Client: A phenylalanine juts from a helix at this site on the Gcp-like domain-containing protein from the Patescibacteria group. What can a minibinder make of it and its surroundings?

The target sequence: MGNIILNIDASETKKVKVIISENKKVLVVKQSQDSKAESTLSLIKEALNQINIKIEDIDKIYVNQGPGSFTGLRIGLSIANTVSFLLLKKVNDEELGSIVEPIYQM

The starting binder: MSRREARRLREEFERLGSRIAIRNVIIRIKLEFLGDDSPEVRRLIRRLRREAARLARKLERVIRRLERGGEPGVEEMREYVENQKRLM

In silico complex, binder last:
């Protein structure tokens, strides 16, 4: 199995997109018009289940840091940073242990 | 409110917001993704839930101070805290 990538984008207001890919090949795309933390975690779980892999099988994470929705970005970032912390997976190609933070527009 | 005080409160919100989020997401990952229900994990989850509740109250105080100071963005901060409380 190649490099499994979890991509989280909650930058748009009340929208979240979750993509799991193997290298450049998209395996699953999930979207919701609800960027709350429960909804984002559910989308990730649904995506993993659809392709029959566990969260431990993710090799690295990409998360949209913004600019965009204040609440959505923080939720997506917190999920990415926590998965990185618990499972030792890099986020946005940063060194392990780094915390990925939102990008302020102004 | 002064620019320095507002910056301090926003930095405090970021710090507390990160701490509550990490705790809530740890709880969800351990319960829903990893399926870990050992006695040790159950004790950890109870502790993390108590800590998250304390952090939510601190966050609410920071938000109220920013609101009294006329700072923008308070509504989004409240939305964030409410999302975190729903995870608890």
């Amino acid at each position: 199995m190649g490099n499994i990538i979890l991509n989280i984008d909650a930058s748009e207001t009340k929208k979240v997109k979750v993509i799991i890919s193997e290298n450049k090949k998209v395996l699953v795309v999930k979207q919701s018009q609800d960027s709350k933390a429960e909804s984002t975690l559910s989308l990730i779980k649904e995506a993993l289940n659809q392709i029959n892999i566990k969260i431990e099988d993710i090799d690295k994470i990409y998360v949209n840091q913004g600019p965009g929705s204040f609440t959505g970005l923080r939720i997506g970032l917190s999920i990415a940073n926590t998965v990185s912390f618990l499972l030792l997976k890099k986020v946005n190609d940063e060194e392990l242990g780094s915390i990925v933070e939102p990008i302020y527009q102004m | 409110m002064s620019r320095r005080e507002a910056r301090r409160l926003r930095e405090e919100f970021e710090r507390l917001g990160s701490r509550i989020a990490i705790r809530n997401v740890i709880i969800r990952i351990k319960l829903e993704f990893l399926g870990d229900d050992s006695p040790e994990v159950r004790r950890l989850i109870r502790r993390l839930r108590r800590e998250a509740a304390r952090l939510a109250r601190k966050l609410e105080r920071v938000i109220r101070r920013l609101e009294r100071g006329g700072e923008p963005g308070v509504e989004e901060m409240r939305e964030y805290v409410e999302n975190q409380k729903r995870l608890m």

Consultant: Every structure and binding effect here is computed, and none is measured. That residue is target Phe70, met by the binder's first and third helices. The first also runs past target Arg74 to a hydrophobic stretch including Leu41, Ile55 and Leu86.

Client: How does the I26M/E32D/E40A variant stack up against the start?

Consultant: Ahead in predicted binding, so it becomes the running best. Binder Met26 keeps the contact with target Leu86 and adds Phe85. Binder Asp32 preserves a backbone hydrogen bond to target Lys45, and position 40 makes no lasting contact. No mutation can be credited individually.

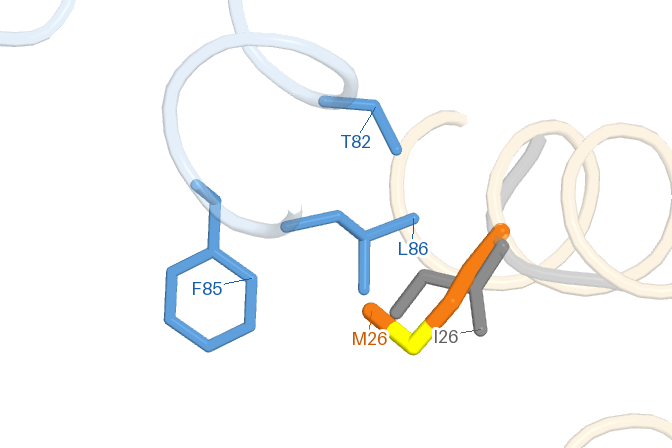
I26M near target Thr82, Phe85 and Leu86, with the old side chain gray, the new one orange and target residues blue. Throughout, dashed lines are the polar contacts of just the one model drawn; the text counts only contacts that most of the models share.

Client: Could F33N give the binder a tighter hold?

Consultant: No, a far looser one is predicted. Binder Phe33 nestles among target Leu41, Ile44, Lys45, Leu48 and Ile55. Small, polar asparagine keeps none of those contacts and the binder shifts position, suggesting the ring is an anchor.

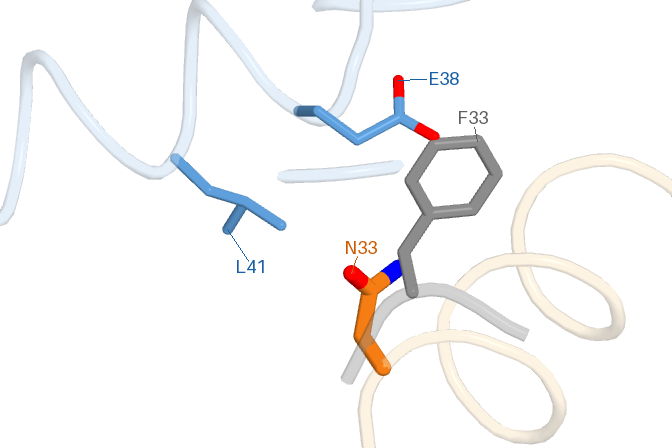
F33N near target Glu38 and Leu41, with the binders overlaid.

Client: Does it bind better with A21G/K30Y/Y80F?

Consultant: No, it is predicted to bind worse. Binder Tyr30 leans on target Leu86, but Phe80 drops the tyrosine's contact with target Arg74, and Gly21 only grazes target Ser78. Any of them could be responsible.

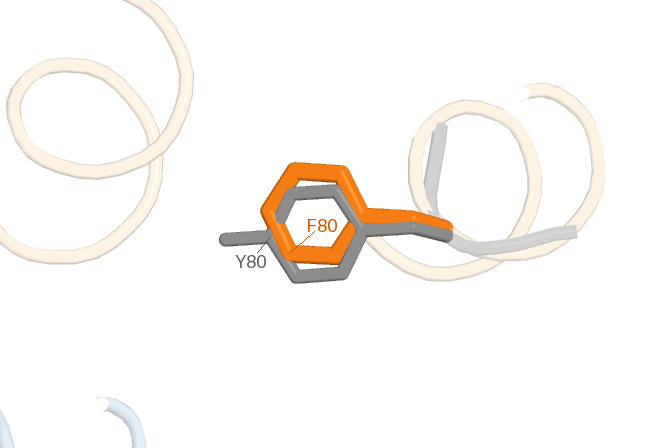
Y80F with the binders overlaid and no target residue close enough to draw.

Client: How would you rate M26L for affinity?

Consultant: Predicted null, most likely, so methionine stays. Leucine keeps target Leu86 but loses Phe85, which suggests that extra contact is worth little.

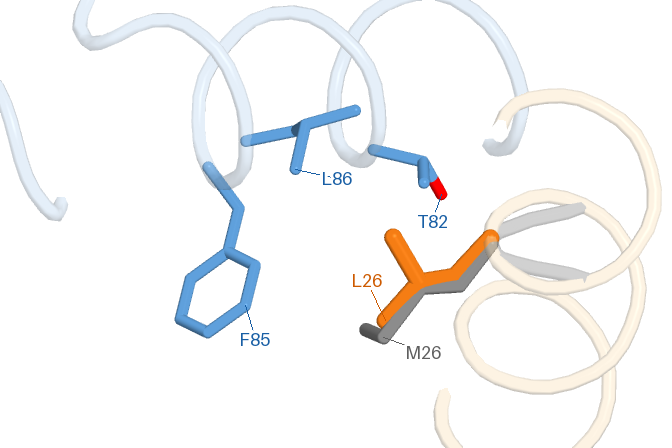
M26L near target Thr82, Phe85 and Leu86.

Client: How does V25L compare with the running best?

Consultant: Behind it in modelled binding. Leucine adds target Leu41 and Ser78 to valine's partners, Ile79 and Thr82, but contacts with target Phe70, Ile75 and Tyr104 are lost elsewhere. The longer side chain may nudge the binder out of place.

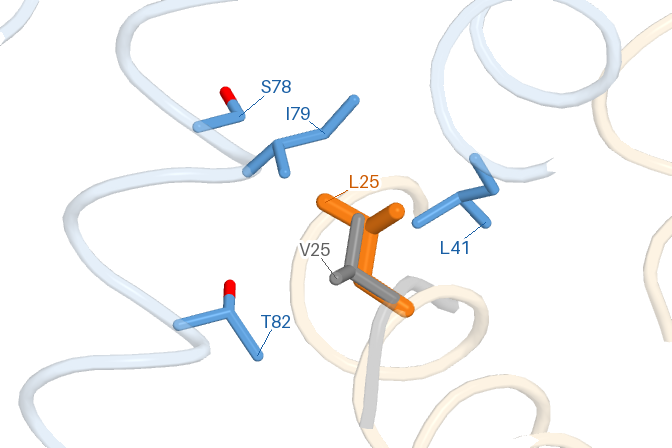
V25L among target Leu41, Ser78, Ile79 and Thr82.

Client: Could E14L/F33H/Y80F tighten the hold?

Consultant: No, the predicted hold is far looser, with no reliable bound arrangement. Leucine cannot reproduce binder Glu14's salt bridge to target Arg74 or hydrogen bond to Tyr104, and histidine makes the ring at 33 more polar. Either could hurt, as could the change at 80.

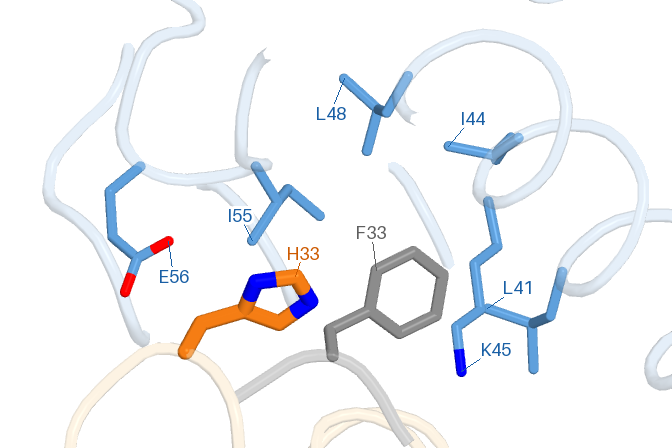
F33H overlaid on the earlier pose, near target Leu41, Ile44, Lys45, Leu48, Ile55 and Glu56.

Client: Is binding better with F13K/E79K/R86E/L87N?

Consultant: No, far worse in the prediction, which cannot place the binder with confidence. Binder Phe13 rests against target Phe70, and binder Leu87 against target Ala37 and Glu38. Turning both polar may be the cost, though the charge reversals come in the same round.

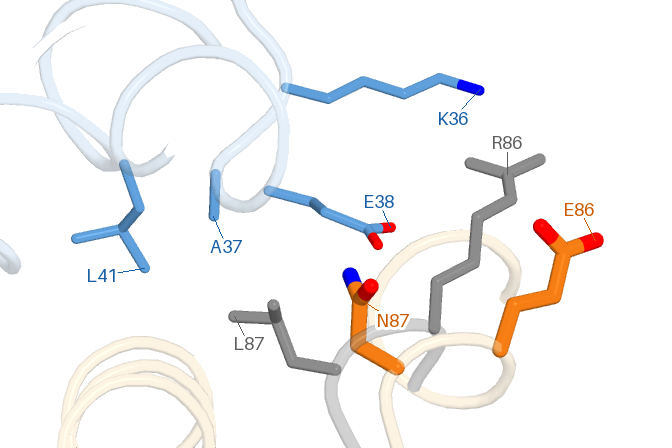
L87N and R86E near target Lys36, Ala37, Glu38 and Leu41.

Client: Is F33K positive, negative or null for affinity?

Consultant: Strongly negative, by prediction. Lysine merely brushes target Lys45, and the binder sits differently. As with asparagine, the hydrophobic patch apparently goes unfilled, and here like charges also meet.

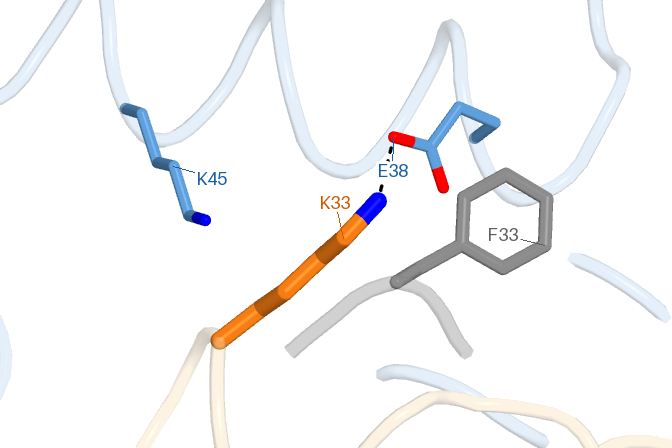
F33K near target Glu38 and Lys45, with the binders overlaid.

Client: Where does E14W/E76H/E79Y stand against the running best?

Consultant: Far behind in predicted binding. Binder Trp14 lies against target Phe70 and Arg74, but without the salt bridge, while Tyr79 meets target Thr71. Binder positions 13, 76 and 77 all lose target Phe70, so the new rings seem poor compensation.

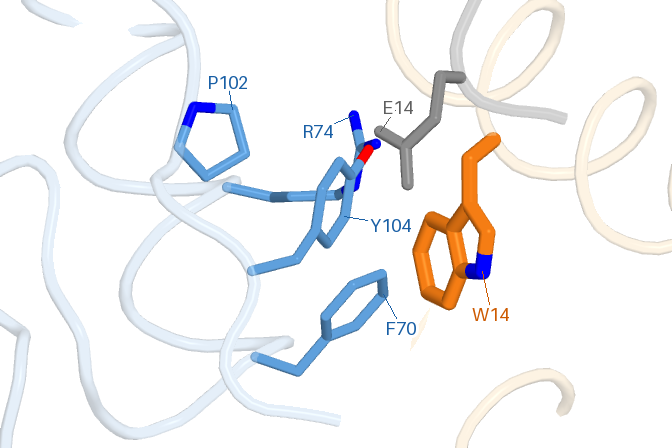
E14W near target Phe70, Arg74, Pro102 and Tyr104.

Client: Could Y80Q strengthen the grip?

Consultant: No, the computed grip is far weaker. Glutamine hydrogen-bonds to target Thr71 and Arg74, yet the binder's third helix loses contact with target Phe70 and Ile75. The ring's bulk probably seats that helix better than these polar bonds do.

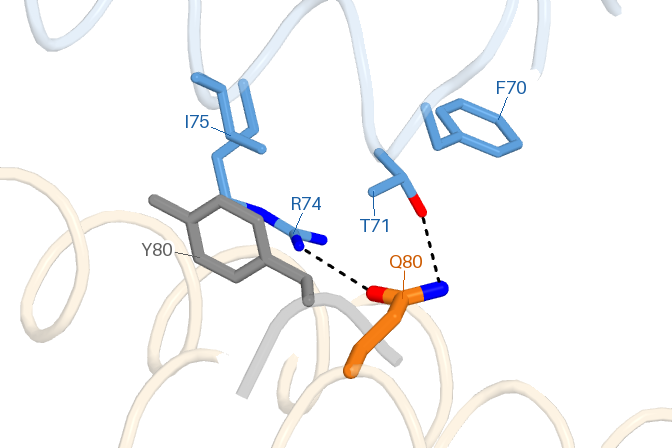
Y80Q near target Phe70, Thr71, Arg74 and Ile75.

Client: Does S18M make it bind better?

Consultant: Yes, better in the model, and it joins the running best. Serine makes no lasting contact, whereas methionine reaches target Leu77 and Ser78. A long, flexible hydrophobic chain likely covers surface that was going unused.

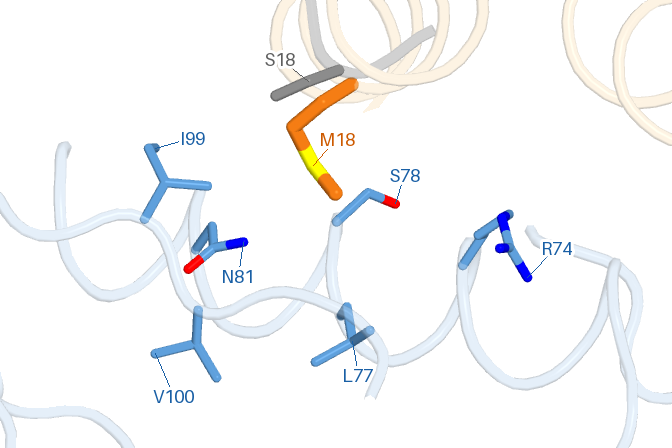
S18M near target Arg74, Leu77, Ser78, Asn81, Ile99 and Val100.

Client: What is your rating of F13W for affinity?

Consultant: A large negative, as predicted. Tryptophan still meets target Phe70, but binder Glu76 loses that residue and binder Glu14 loses its salt bridge to target Arg74. The larger ring may crowd its neighbours.

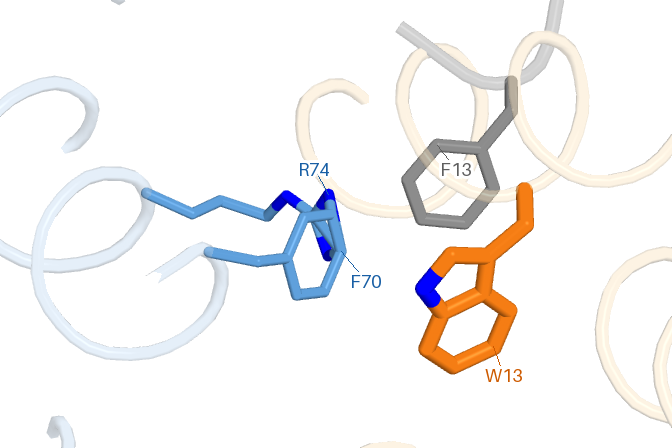
F13W beside target Phe70 and Arg74.

Client: How does V25I/Y80A/L87V stack up?

Consultant: Far behind in predicted binding, with no dependable placement. Alanine removes the ring touching target Arg74, valine shortens the side chain by target Ala37 and Glu38, and isoleucine adds bulk beside target Ile79 and Thr82. Their effects cannot be separated.

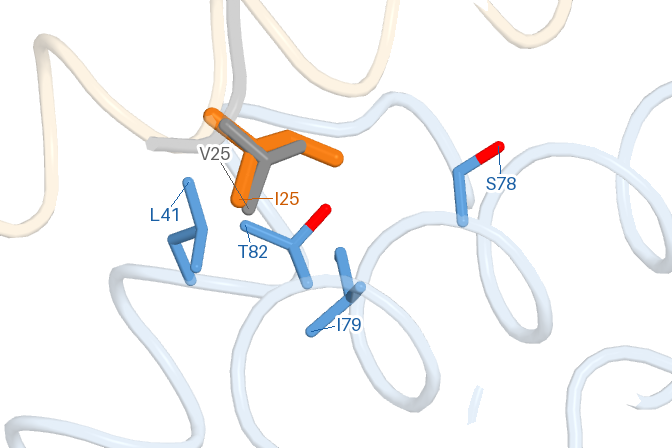
V25I among target Leu41, Ser78, Ile79 and Thr82.

Client: Could A21G alone give a tighter hold?

Consultant: Yes, a tighter one is predicted, and it is carried forward. Glycine itself only skims target Ser78 and Thr82, but binder Met18 trades target Ser78 for Ile99, Val25 gains Ser78, and Ile22 forms a backbone hydrogen bond to Thr82. Removing the methyl plausibly lets the helices settle closer, so the earlier setback with this mutation may reflect its companions.

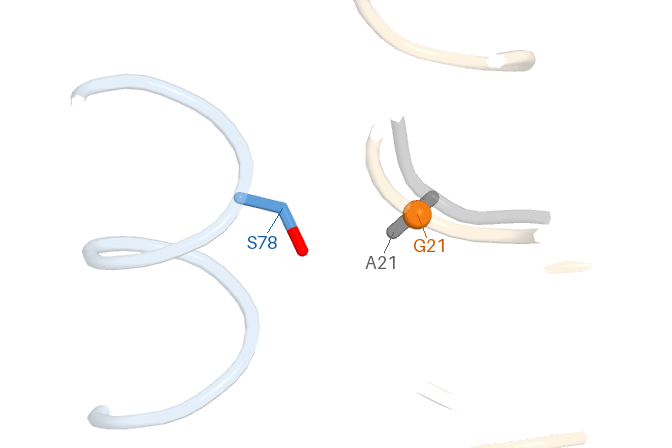
A21G opposite target Ser78.

Client: Does I29L improve binding?

Consultant: No, predicted binding is about the same, and isoleucine stays. Leucine adds target Val83 to Thr82 and Leu86. Either hydrophobic shape seems adequate, and the extra contact brings no evident gain.

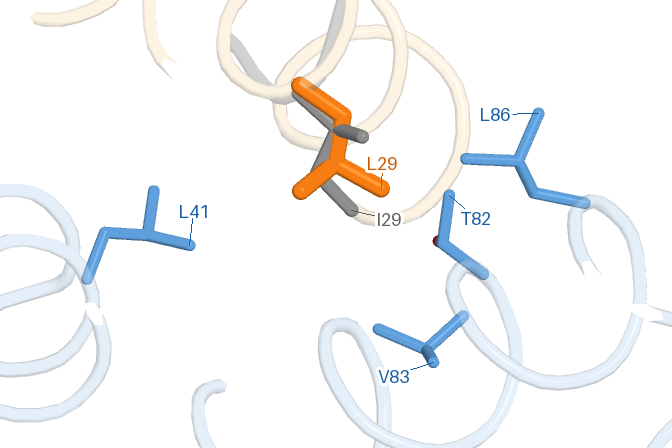
I29L near target Leu41, Thr82, Val83 and Leu86.

Client: How do you rate E14D/L34A/M77N/Y80L?

Consultant: Heavily negative for predicted affinity, and the binding position is uncertain. Aspartate keeps the charge, but the other mutations shrink or alter side chains touching target Glu56, Phe70, Thr71, Arg74 and Ile75. The combined loss of packing is a plausible cause.

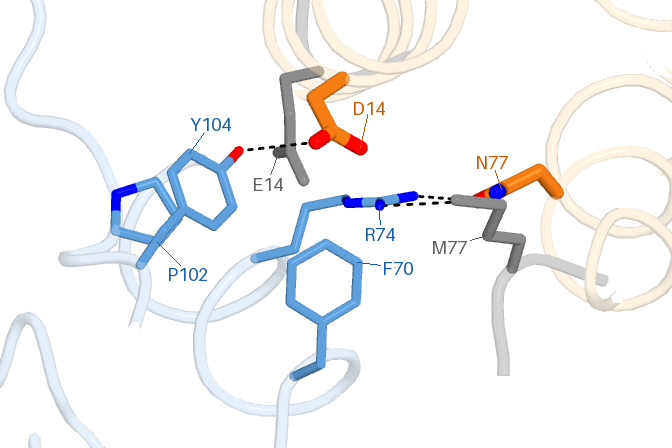
E14D and M77N near target Phe70, Arg74, Pro102 and Tyr104.

Client: How does E14D/N24S/Y80F/Q84M fare against the running best?

Consultant: Ahead in predicted binding, so all four are kept. Binder Asp14 retains the salt bridge to target Arg74 and adds a hydrogen bond to Tyr104. Binder Phe80 still meets target Arg74 and Ile75, while binder Glu76 and Glu79 gain hydrogen bonds to target Thr71. Binder Met84 touches only lightly and Ser24 makes no lasting contact. The credit belongs to the set.

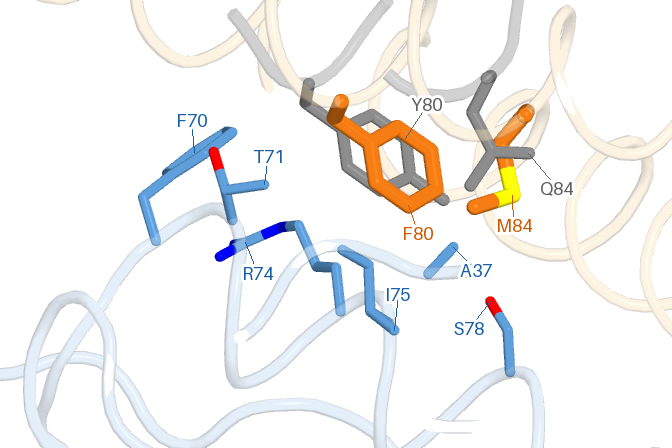
Y80F and Q84M near target Ala37, Phe70, Thr71, Arg74, Ile75 and Ser78.

Client: Could D14W/G21M/L34H/L87R make the hold firmer?

Consultant: No, far looser by prediction, with no trustworthy pose. The mutations remove the acid facing target Arg74, add bulk opposite target Ser78, and put polar groups where leucines meet target Leu86 and Leu41. Any of these might matter.

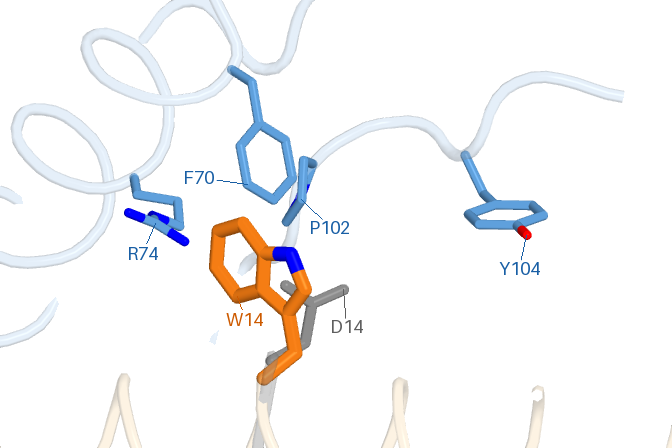
D14W near target Phe70, Arg74, Pro102 and Tyr104.

Client: Does the binder do better with G21N?

Consultant: No, predicted binding is far worse. Asparagine hydrogen-bonds to target Ser78 and the backbone of Arg74, but binder Met18 and Ile22 lose target Asn81, and Ile22's bond to target Thr82 disappears. Since glycine also beats alanine, a side chain here probably props the helices apart.

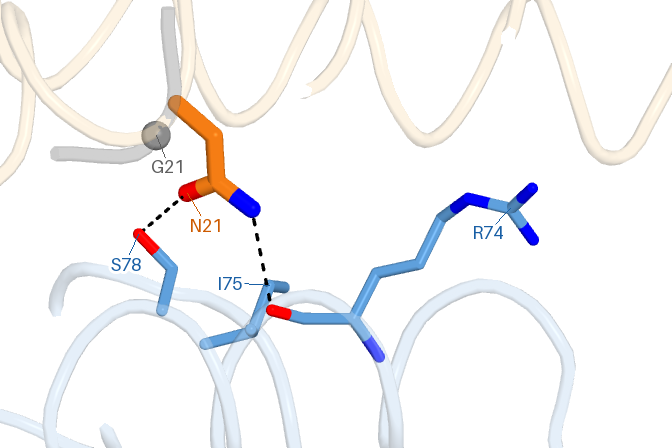
G21N near target Arg74, Ile75 and Ser78.

Client: Which design comes out best overall?

Consultant: The one carrying E14D/S18M/A21G/N24S/I26M/E32D/E40A/Y80F/Q84M. It is predicted to bind far better than the start, with a confidently modelled interface.

Its sequence: MSRREARRLREEFDRLGMRIGIRSVMIRIKLDFLGDDSPAVRRLIRRLRREAARLARKLERVIRRLERGGEPGVEEMREFVENMKRLM

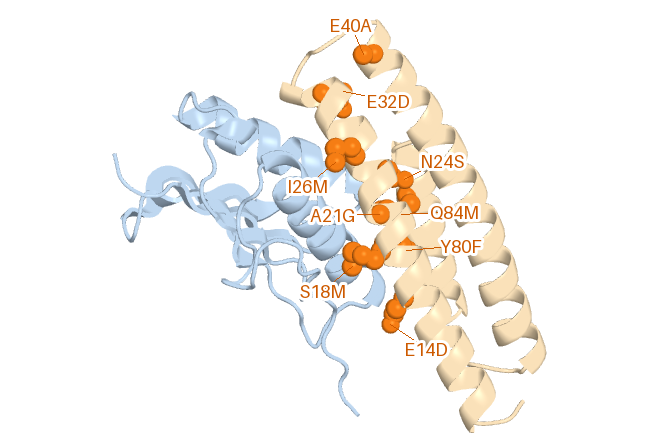
The final complex, with the target pale blue, the binder pale orange and side chains that differ from the start as orange spheres.

Client: So what does this target want from a binder?

Consultant: The predictions favor aromatic rings at three binder positions: phenylalanine at 13 against target Phe70, phenylalanine at 33 among target Leu41, Leu48 and Ile55, and phenylalanine or tyrosine at 80 by target Arg74 and Ile75. They also appear to favor an acid at 14 for target Arg74 and Tyr104, though that position never changes alone.

Along the first helix, they favor methionine at 18 reaching target Asn81 and Ile99, glycine at 21, and valine at 25. Positions 26 and 29 tolerate alternative hydrophobic side chains against target Leu86. Binder Leu34, Met77 and Leu87 supply further packing, but are tested only in combinations.

They disfavor polar replacements at 33 and 80 and extra bulk at 13, 21 and 25. New contacts or hydrogen bonds at those spots tend to come at the expense of the surrounding fit.